# Designing a minibinder against endoribonuclease YbeY

A loop histidine stands out in this site on endoribonuclease YbeY from Verrucomicrobiota, set among short strands, charged side chains and a helical phenylalanine. An 83-residue minibinder meets the site with its second and third helices.

Target sequence, possibly one domain of the protein: MDRPHIHVRNAQRTISLNLRSLQCFAANALDLVWQRRCAASEIASLSDIPVSIVSDRRIAQLHEQFCDVRGPTDVLTFQHGEIVISAEAAARQGRAFRSPVEREIRLYLIHGLLHLAGYDDTRPRARAVMQRVQRSVLDSALEQERGGVV

Starting binder: DIEEVKKLMEKVYDKIRSFKKKRDDDDDDDDDDDDREERIFLIKQLLQIVKFLLKALRNGKKSKLTNLIKALERKLEEWDEAN

Modelled complex:
Amino acid sequence: MDRPHIHVRNAQRTISLNLRSLQCFAANALDLVWQRRCAASEIASLSDIPVSIVSDRRIAQLHEQFCDVRGPTDVLTFQHGEIVISAEAAARQGRAFRSPVEREIRLYLIHGLLHLAGYDDTRPRARAVMQRVQRSVLDSALEQERGGVV
Amino acid sequence: DIEEVKKLMEKVYDKIRSFKKKRDDDDDDDDDDDDREERIFLIKQLLQIVKFLLKALRNGKKSKLTNLIKALERKLEEWDEAN
């Protein structure tokens, strides 16, 4: 069974990003999430997981179009395997929690991957499980990035 | 709605055929590599959405069809804008 290929593109210029670092992180995060995928998930049916880092304006358009809710959101995950992340939402979250923007984007990326892998955050217990796995994946992927392992 | 899916699939095939014809006729130039890679990426996304549409039709998952149709329409629009 072949793991999908993840590809990160930057479609906004307001927030400065290290795209090469994010691409590397995304590949590591996908490997970790793949190992923890739910049996019923459709992530194994994907060939590609495109990740687009966009503006608030762009994600608000998508949010209204697909969810019929006005306003921006932080991350959208599509059943066909696409993940869309607002760089500006990550920046606001980073200011609120005194955290780097790139850490917040990494958290959103893992959140999207976990949704594709069958995790759910609509109920309190499921949300707690998803948050725990998200933290574990983040810690492991960051360690791989810092430890000089590419 | 199967007729809407047929129309969208015909549009996808038209884009693929147009892309292949342009590549056959045009042997130039290196400055188009980023644009060509973006178009290839969009084609892969179109095909993945079609794969999920056909799976949803085969399995009778009507609740998934509406959003998959919207996603395909969005990607066709992105193709038209990128071209």

Every structure and binding outcome here is a computer prediction, not a measurement. Each variant is built on the running best and compared with it, and mutations are always in the binder.

## Around the target's His80 and strands

True or false: changing Gln48 to Asn and Arg74 to Met barely alters predicted binding. Gln48, on helix 2, touches target Leu46 and hydrogen-bonds to the backbone of Ser47, Asp48 and His80. Arg74, on helix 3, lies against target Leu62 and Phe66 and pairs with Glu82, near the like-charged Arg58.

Prediction: False; binding deteriorates, and the variant has no reliable placement. Asn may be too short for those backbone bonds, while Met cannot form a salt bridge.

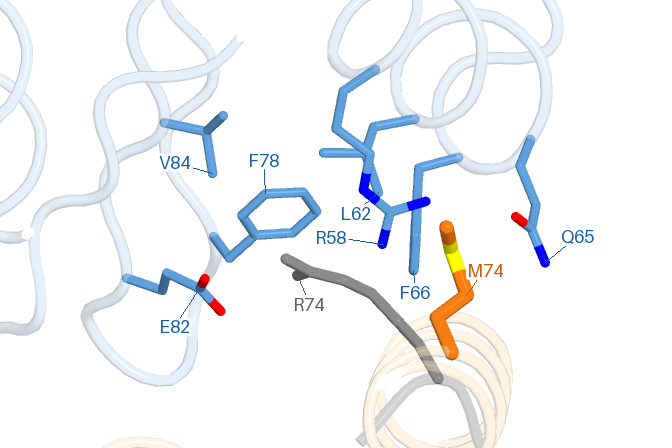
Arg74 to Met near target Arg58, Phe66 and Glu82, with the old side chain gray, the new one orange and target residues blue. Dashes in these pictures mark polar contacts in a single prediction; the description keeps to bonds found in a majority of the models.

Is predicted binding lost with Phe41 to Asp and Ile49 to Asn? On helix 2, Phe41 rests on target His7 and Pro50, and Ile49 on His80.

Prediction: Yes, binding declines sharply, with no convincing docked structure. Both mutations put polar groups against target rings, probably sacrificing hydrophobic contact.

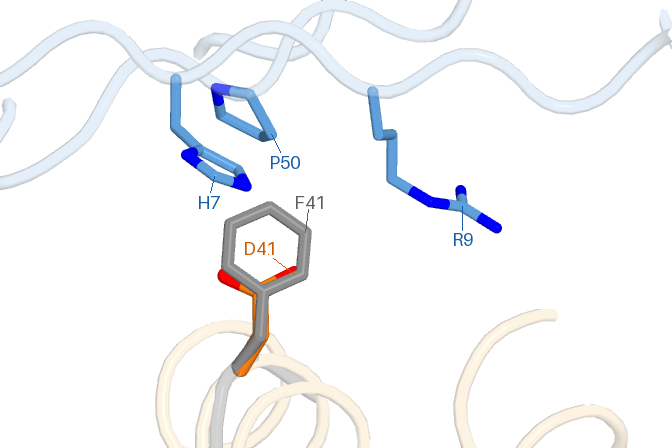
Phe41 to Asp, overlaid on the earlier design's pose, by target His7, Arg9 and Pro50.

Is a variant with Phe41 to Thr and Gln48 to Lys expected to bind more tightly? Phe41 covers target His7 and Pro50, while Gln48 bonds to the backbone around Ser47 and His80.

Prediction: No, far less tightly, and its position is uncertain. Thr offers little of the ring's surface, and Lys cannot both donate and accept hydrogen bonds as an amide does. Either could be responsible.

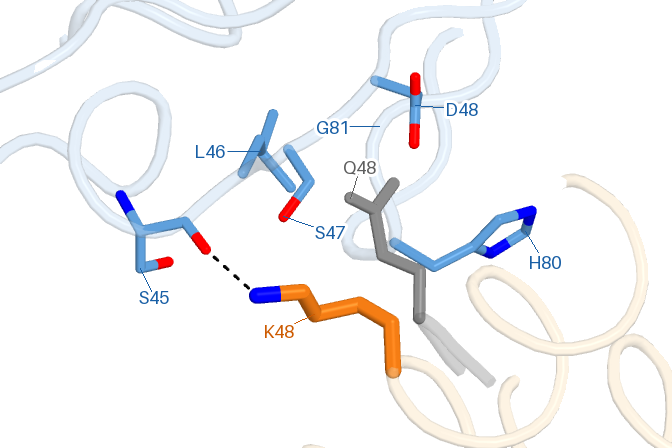
Gln48 to Lys beside target Ser47, Asp48 and His80.

Do Lys44 to Arg and Phe52 to Asn, both on helix 2, leave predicted affinity intact? Lys44 only grazes target Asp48, whereas Phe52 leans on Ser45 and Leu46.

Prediction: No, affinity drops, and no dependable complex emerges. Arg keeps the charge, so losing the aromatic ring is the likelier cause.

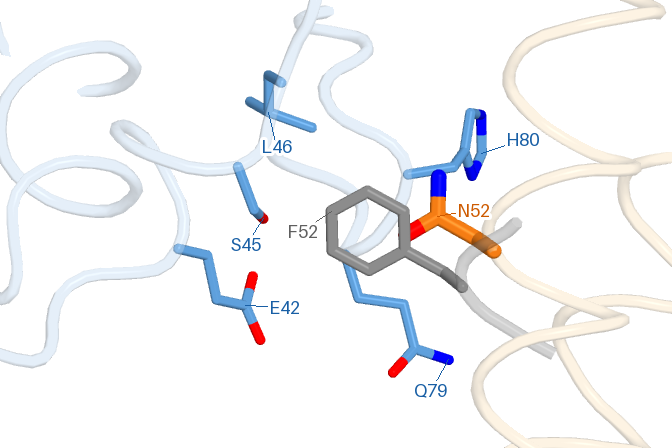
Phe52 to Asn near target Ser45, Leu46 and His80.

## The edges of the interface

I can only afford variants predicted to improve binding. Does Lys44 to Ile with Asn67 to Gln qualify? Lys44 skims target Asp48, and Asn67, on helix 3, brushes Phe66 and Gln79.

Prediction: It qualifies; binding goes up, making this the running best. Ile44 settles against target Asp48, while Gln67 remains peripheral. A compact branched side chain may pack better than a flexible lysine, though neither mutation is tested alone.

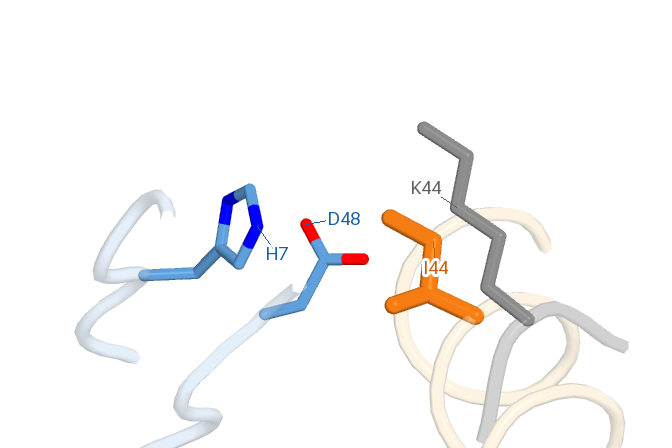
Lys44 to Ile beside target His7 and Asp48.

True or false: Glu38 to Leu with Arg74 to Lys changes predicted binding very little. Glu38, on helix 2, forms a salt bridge with target Arg9, and Arg74 contacts Leu62, Phe66 and Glu82.

Prediction: True, so the running best stands. Leu38 packs against target Arg9. Lys74 keeps Phe66 and stays near Arg58, but loses Leu62 and Glu82. Both salt bridges seem dispensable, unless the new packing compensates.

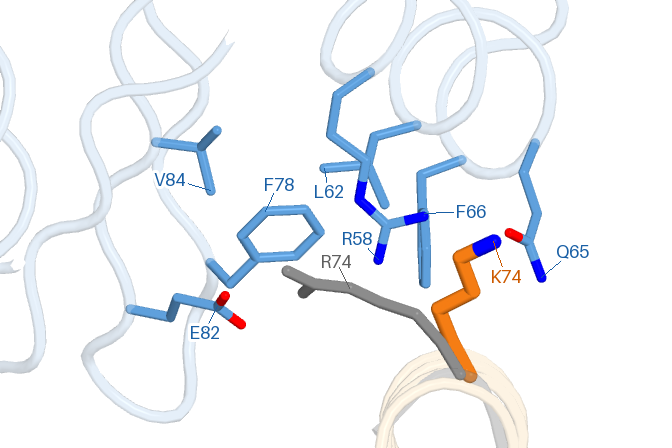
Arg74 to Lys among target Arg58, Leu62, Phe66 and Glu82.

## The target's Gln65, Phe66 and neighboring loops

Is predicted binding lost with Ile49 to Gln and Lys70 to Ile? Ile49 touches target His80. Lys70, on helix 3, lies along target Phe66 and hydrogen-bonds to the backbone of Gln65.

Prediction: Yes, binding declines steeply, leaving no trustworthy pose. Gln makes a hydrophobic contact polar, and Ile lacks lysine's reach and amino group, so both may contribute.

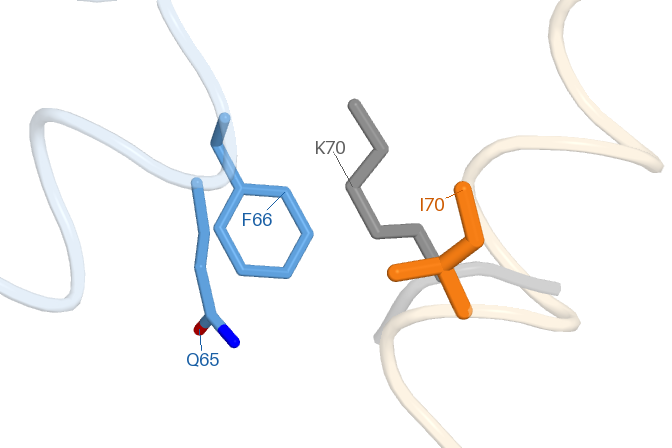
Lys70 to Ile by target Gln65 and Phe66.

Should Leu68 to Gln with Lys70 to Leu give tighter predicted binding? Leu68, on helix 3, sits against target Gln79, and Lys70 engages Gln65 and Phe66.

Prediction: No, binding is much weaker, and the docking is unresolved. Leu70 cannot supply the side-chain hydrogen bond, and Gln68 may pack less well than leucine.

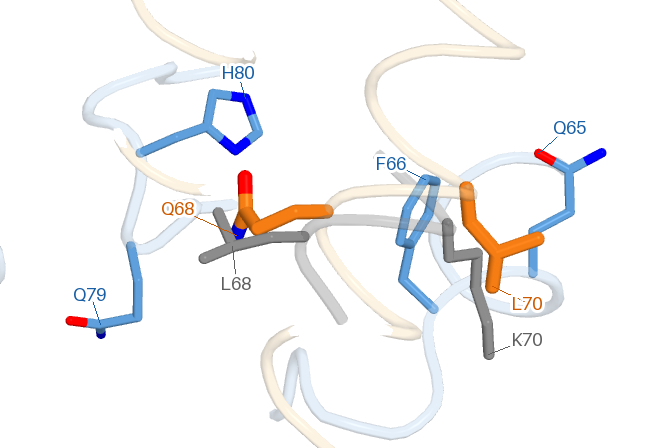
Lys70 to Leu and Leu68 to Gln near target Gln65, Phe66, Gln79 and His80.

Is computed affinity intact after Gln48 to Asn and Ser63 to Lys? Gln48 bonds to the backbone of target Ser47, Asp48 and His80, while Ser63, on helix 3, has no lasting target contact.

Prediction: No, affinity drops. Asn48 retains only the bond to target Asp48, and Lys63 makes no steady contact. The binder's Lys64 and Leu68 also leave target Gln79. The shorter amide probably cannot span the backbone groups that Gln reaches.

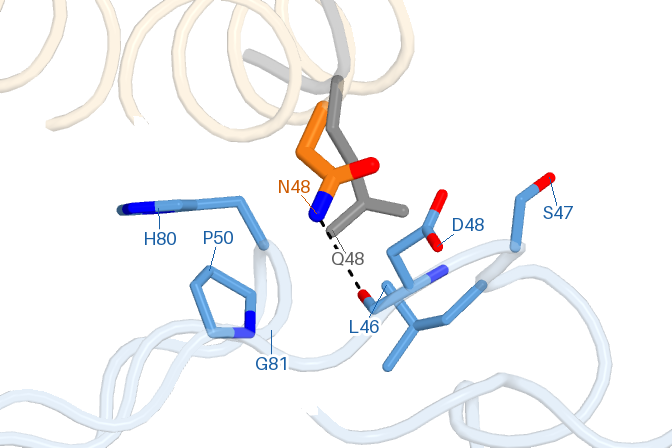
Gln48 to Asn beside target Ser47, Asp48 and His80.

If only predicted gains count, does Phe52 to Tyr with Lys70 to Phe qualify? Phe52 now touches target Ser45, Leu46 and His80, and Lys70 holds Gln65 and Phe66.

Prediction: It doesn't; binding goes far down, with no credible placement. Tyrosine's hydroxyl may fit poorly against the target, or a rigid ring may be a poor substitute for Lys70.

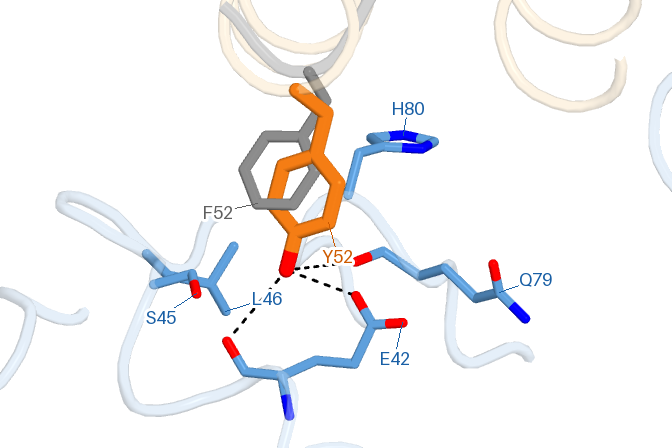
Phe52 to Tyr near target Ser45, Leu46 and His80.

## Helix 3 and the target's Phe78, His80 and Glu82

True or false: Ala71 to Phe with Lys75 to Tyr hardly affects predicted binding. Ala71 touches target Phe66, and Lys75 forms a salt bridge with Glu82.

Prediction: False; binding improves, and both mutations carry forward. Phe71 reaches target Phe66, Phe78 and His80, while Tyr75 packs on Glu82 and hydrogen-bonds to it and His80. The binder's Phe41 gains target Val51 and its Gln45 bonds to Glu82, though Lys64 and Leu68 lose target Gln79. The rings plausibly fill space that was empty.

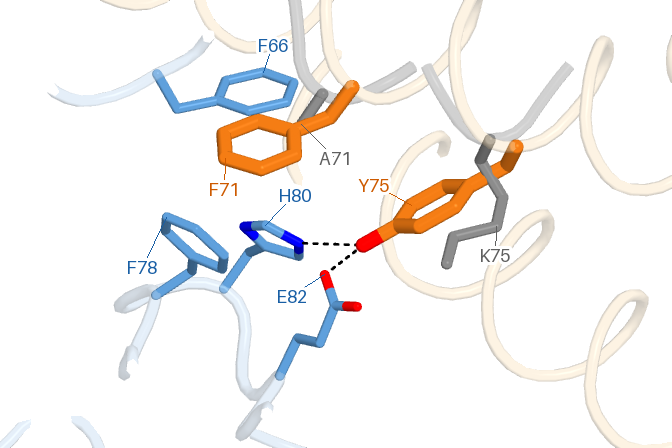
Ala71 to Phe and Lys75 to Tyr among target Phe66, Phe78, His80 and Glu82.

Is predicted binding lost with Phe71 to His and Tyr75 to Ile? Phe71 nestles among target Phe66, Phe78 and His80, and Tyr75 bonds to His80 and Glu82.

Prediction: No, it's gained, and this becomes the running best. His71 keeps the same partners, Ile75 has no stable target contact, and the binder's Leu68 now meets target His80. Less bulk may let the helix seat better, but the contacts do not clearly explain the gain.

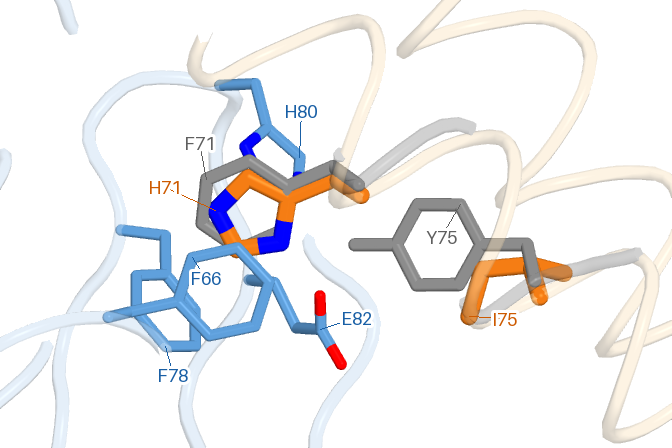
Phe71 to His and Tyr75 to Ile by target Phe66, Phe78, His80 and Glu82.

Is the variant with Leu68 to Ser and Ile75 to Tyr modelled to bind more tightly? Leu68 rests on target His80, while Ile75 has no regular partner.

Prediction: No, less tightly. Tyr75 regains its bonds to target His80 and Glu82, but Ser68 falls out of steady contact. Leucine's packing may be worth more than those bonds, or Tyr may simply suit position 75 less than Ile does.

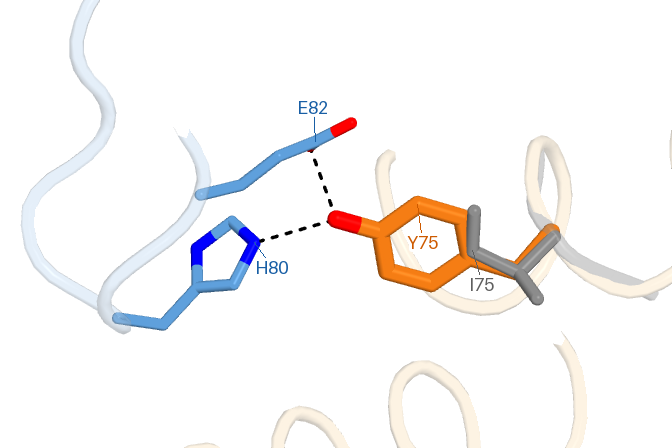
Ile75 to Tyr beside target His80 and Glu82.

## The target's Arg58, Leu62 and backbone sites

Do Lys70 to Gly and Arg74 to Met preserve predicted affinity? Both residues lie against target Phe66, and Arg74 also touches Leu62 and pairs with Glu82, close to Arg58.

Prediction: No, affinity drops. Gly70 scarcely reaches target Gln65 and Phe66. Met74 packs on Arg58, Leu62 and Phe66 without the salt bridge, and the binder's Gln45 gains packing on Glu82. Glycine is a likely culprit, since it removes a side chain and tends to loosen helices.

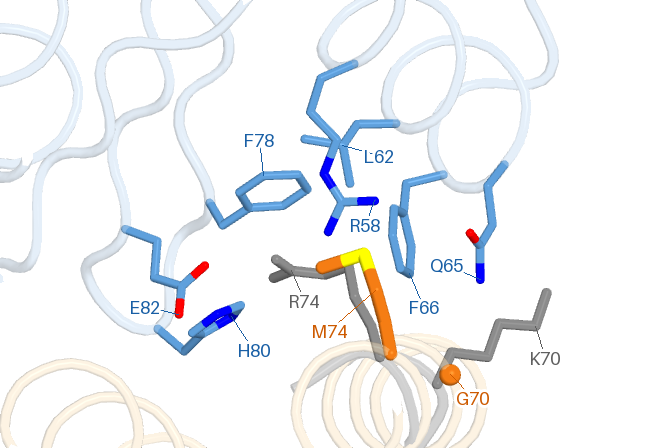
Arg74 to Met and Lys70 to Gly near target Arg58, Leu62, Gln65 and Phe66.

With a budget only for predicted improvements, does His71 to Phe with Arg74 to Met qualify? His71 contacts target Phe66, Phe78 and His80, and Arg74 contacts Leu62, Phe66 and Glu82.

Prediction: It doesn't; binding is flat, and the running best stays. Phe71 keeps those partners and adds target Glu82, as does the binder's Gln45 through packing. Met74 holds Leu62 and Phe66, while Glu38 loses its bridge to target Arg9. Losing arginine's salt bridge may be offset by removing its repulsion with Arg58.

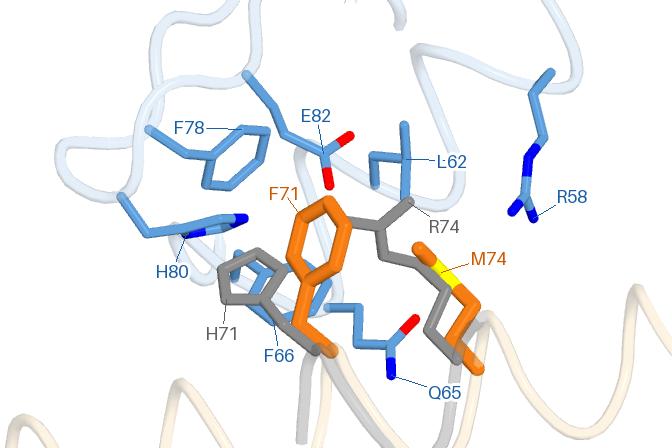
Arg74 to Met and His71 to Phe among target Leu62, Phe66, Phe78 and Glu82.

True or false: on this running best, Gln48 to Asn with Arg74 to Met changes predicted binding very little. Gln48 packs on target Asp48 and bonds to the backbone there and at Ser47 and His80. Arg74 still meets Leu62, Phe66 and Glu82.

Prediction: False; binding deteriorates. Asn48 loses the Ser47 bond and the Asp48 packing, and Met74 keeps only Leu62 and Phe66. New contacts from Ile44 to target Pro50, Gln67 to the Phe66 backbone and Lys70 to Gln65 do not make up the difference. Since Met74 is tolerated alongside Phe71, the shortened amide is the likelier cause.

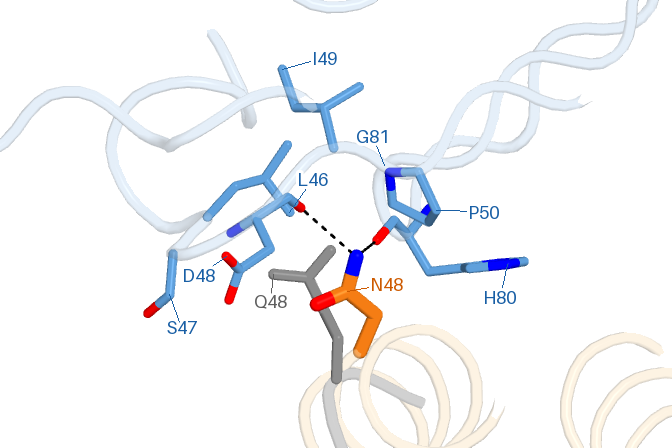
Gln48 to Asn near target Ser47, Asp48 and His80.

## What the target wants from a binder

The best design overall carries Lys44 to Ile, Asn67 to Gln, Ala71 to His and Lys75 to Ile. It is predicted to bind far better than the start, with a confidently modelled interface.

Final binder: DIEEVKKLMEKVYDKIRSFKKKRDDDDDDDDDDDDREERIFLIIQLLQIVKFLLKALRNGKKSKLTQLIKHLERILEEWDEAN

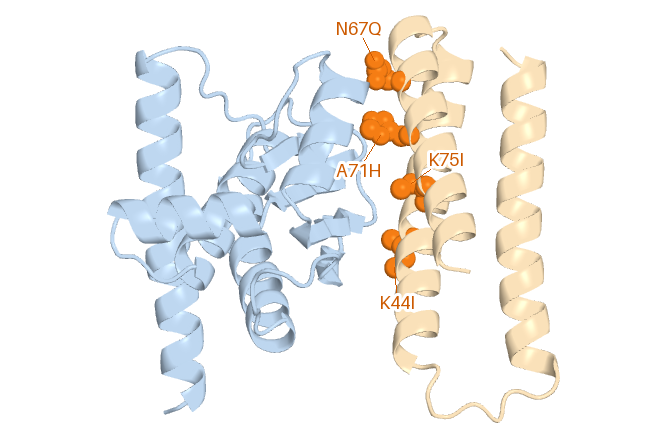
The final complex, with the target pale blue, the binder pale orange and side chains that differ from the start as orange spheres.

The predictions favor surrounding target His80 with the binder's Ile49, Phe52, Leu68 and a ring at position 71, either His or Phe, that also reaches target Phe66 and Phe78. They favor Gln48 for its reach to the target backbone, Phe41 over target His7 and Pro50, Ile44 against target Asp48, and Lys70 along target Phe66. Positions 38 and 74 look more permissive, and position 75 needs no direct contact.

Because the mutations come in pairs, individual effects remain inferences. Still, the predictions argue against shortening Gln48, replacing Lys70, or putting polar groups at positions 41, 49, 52 and 68.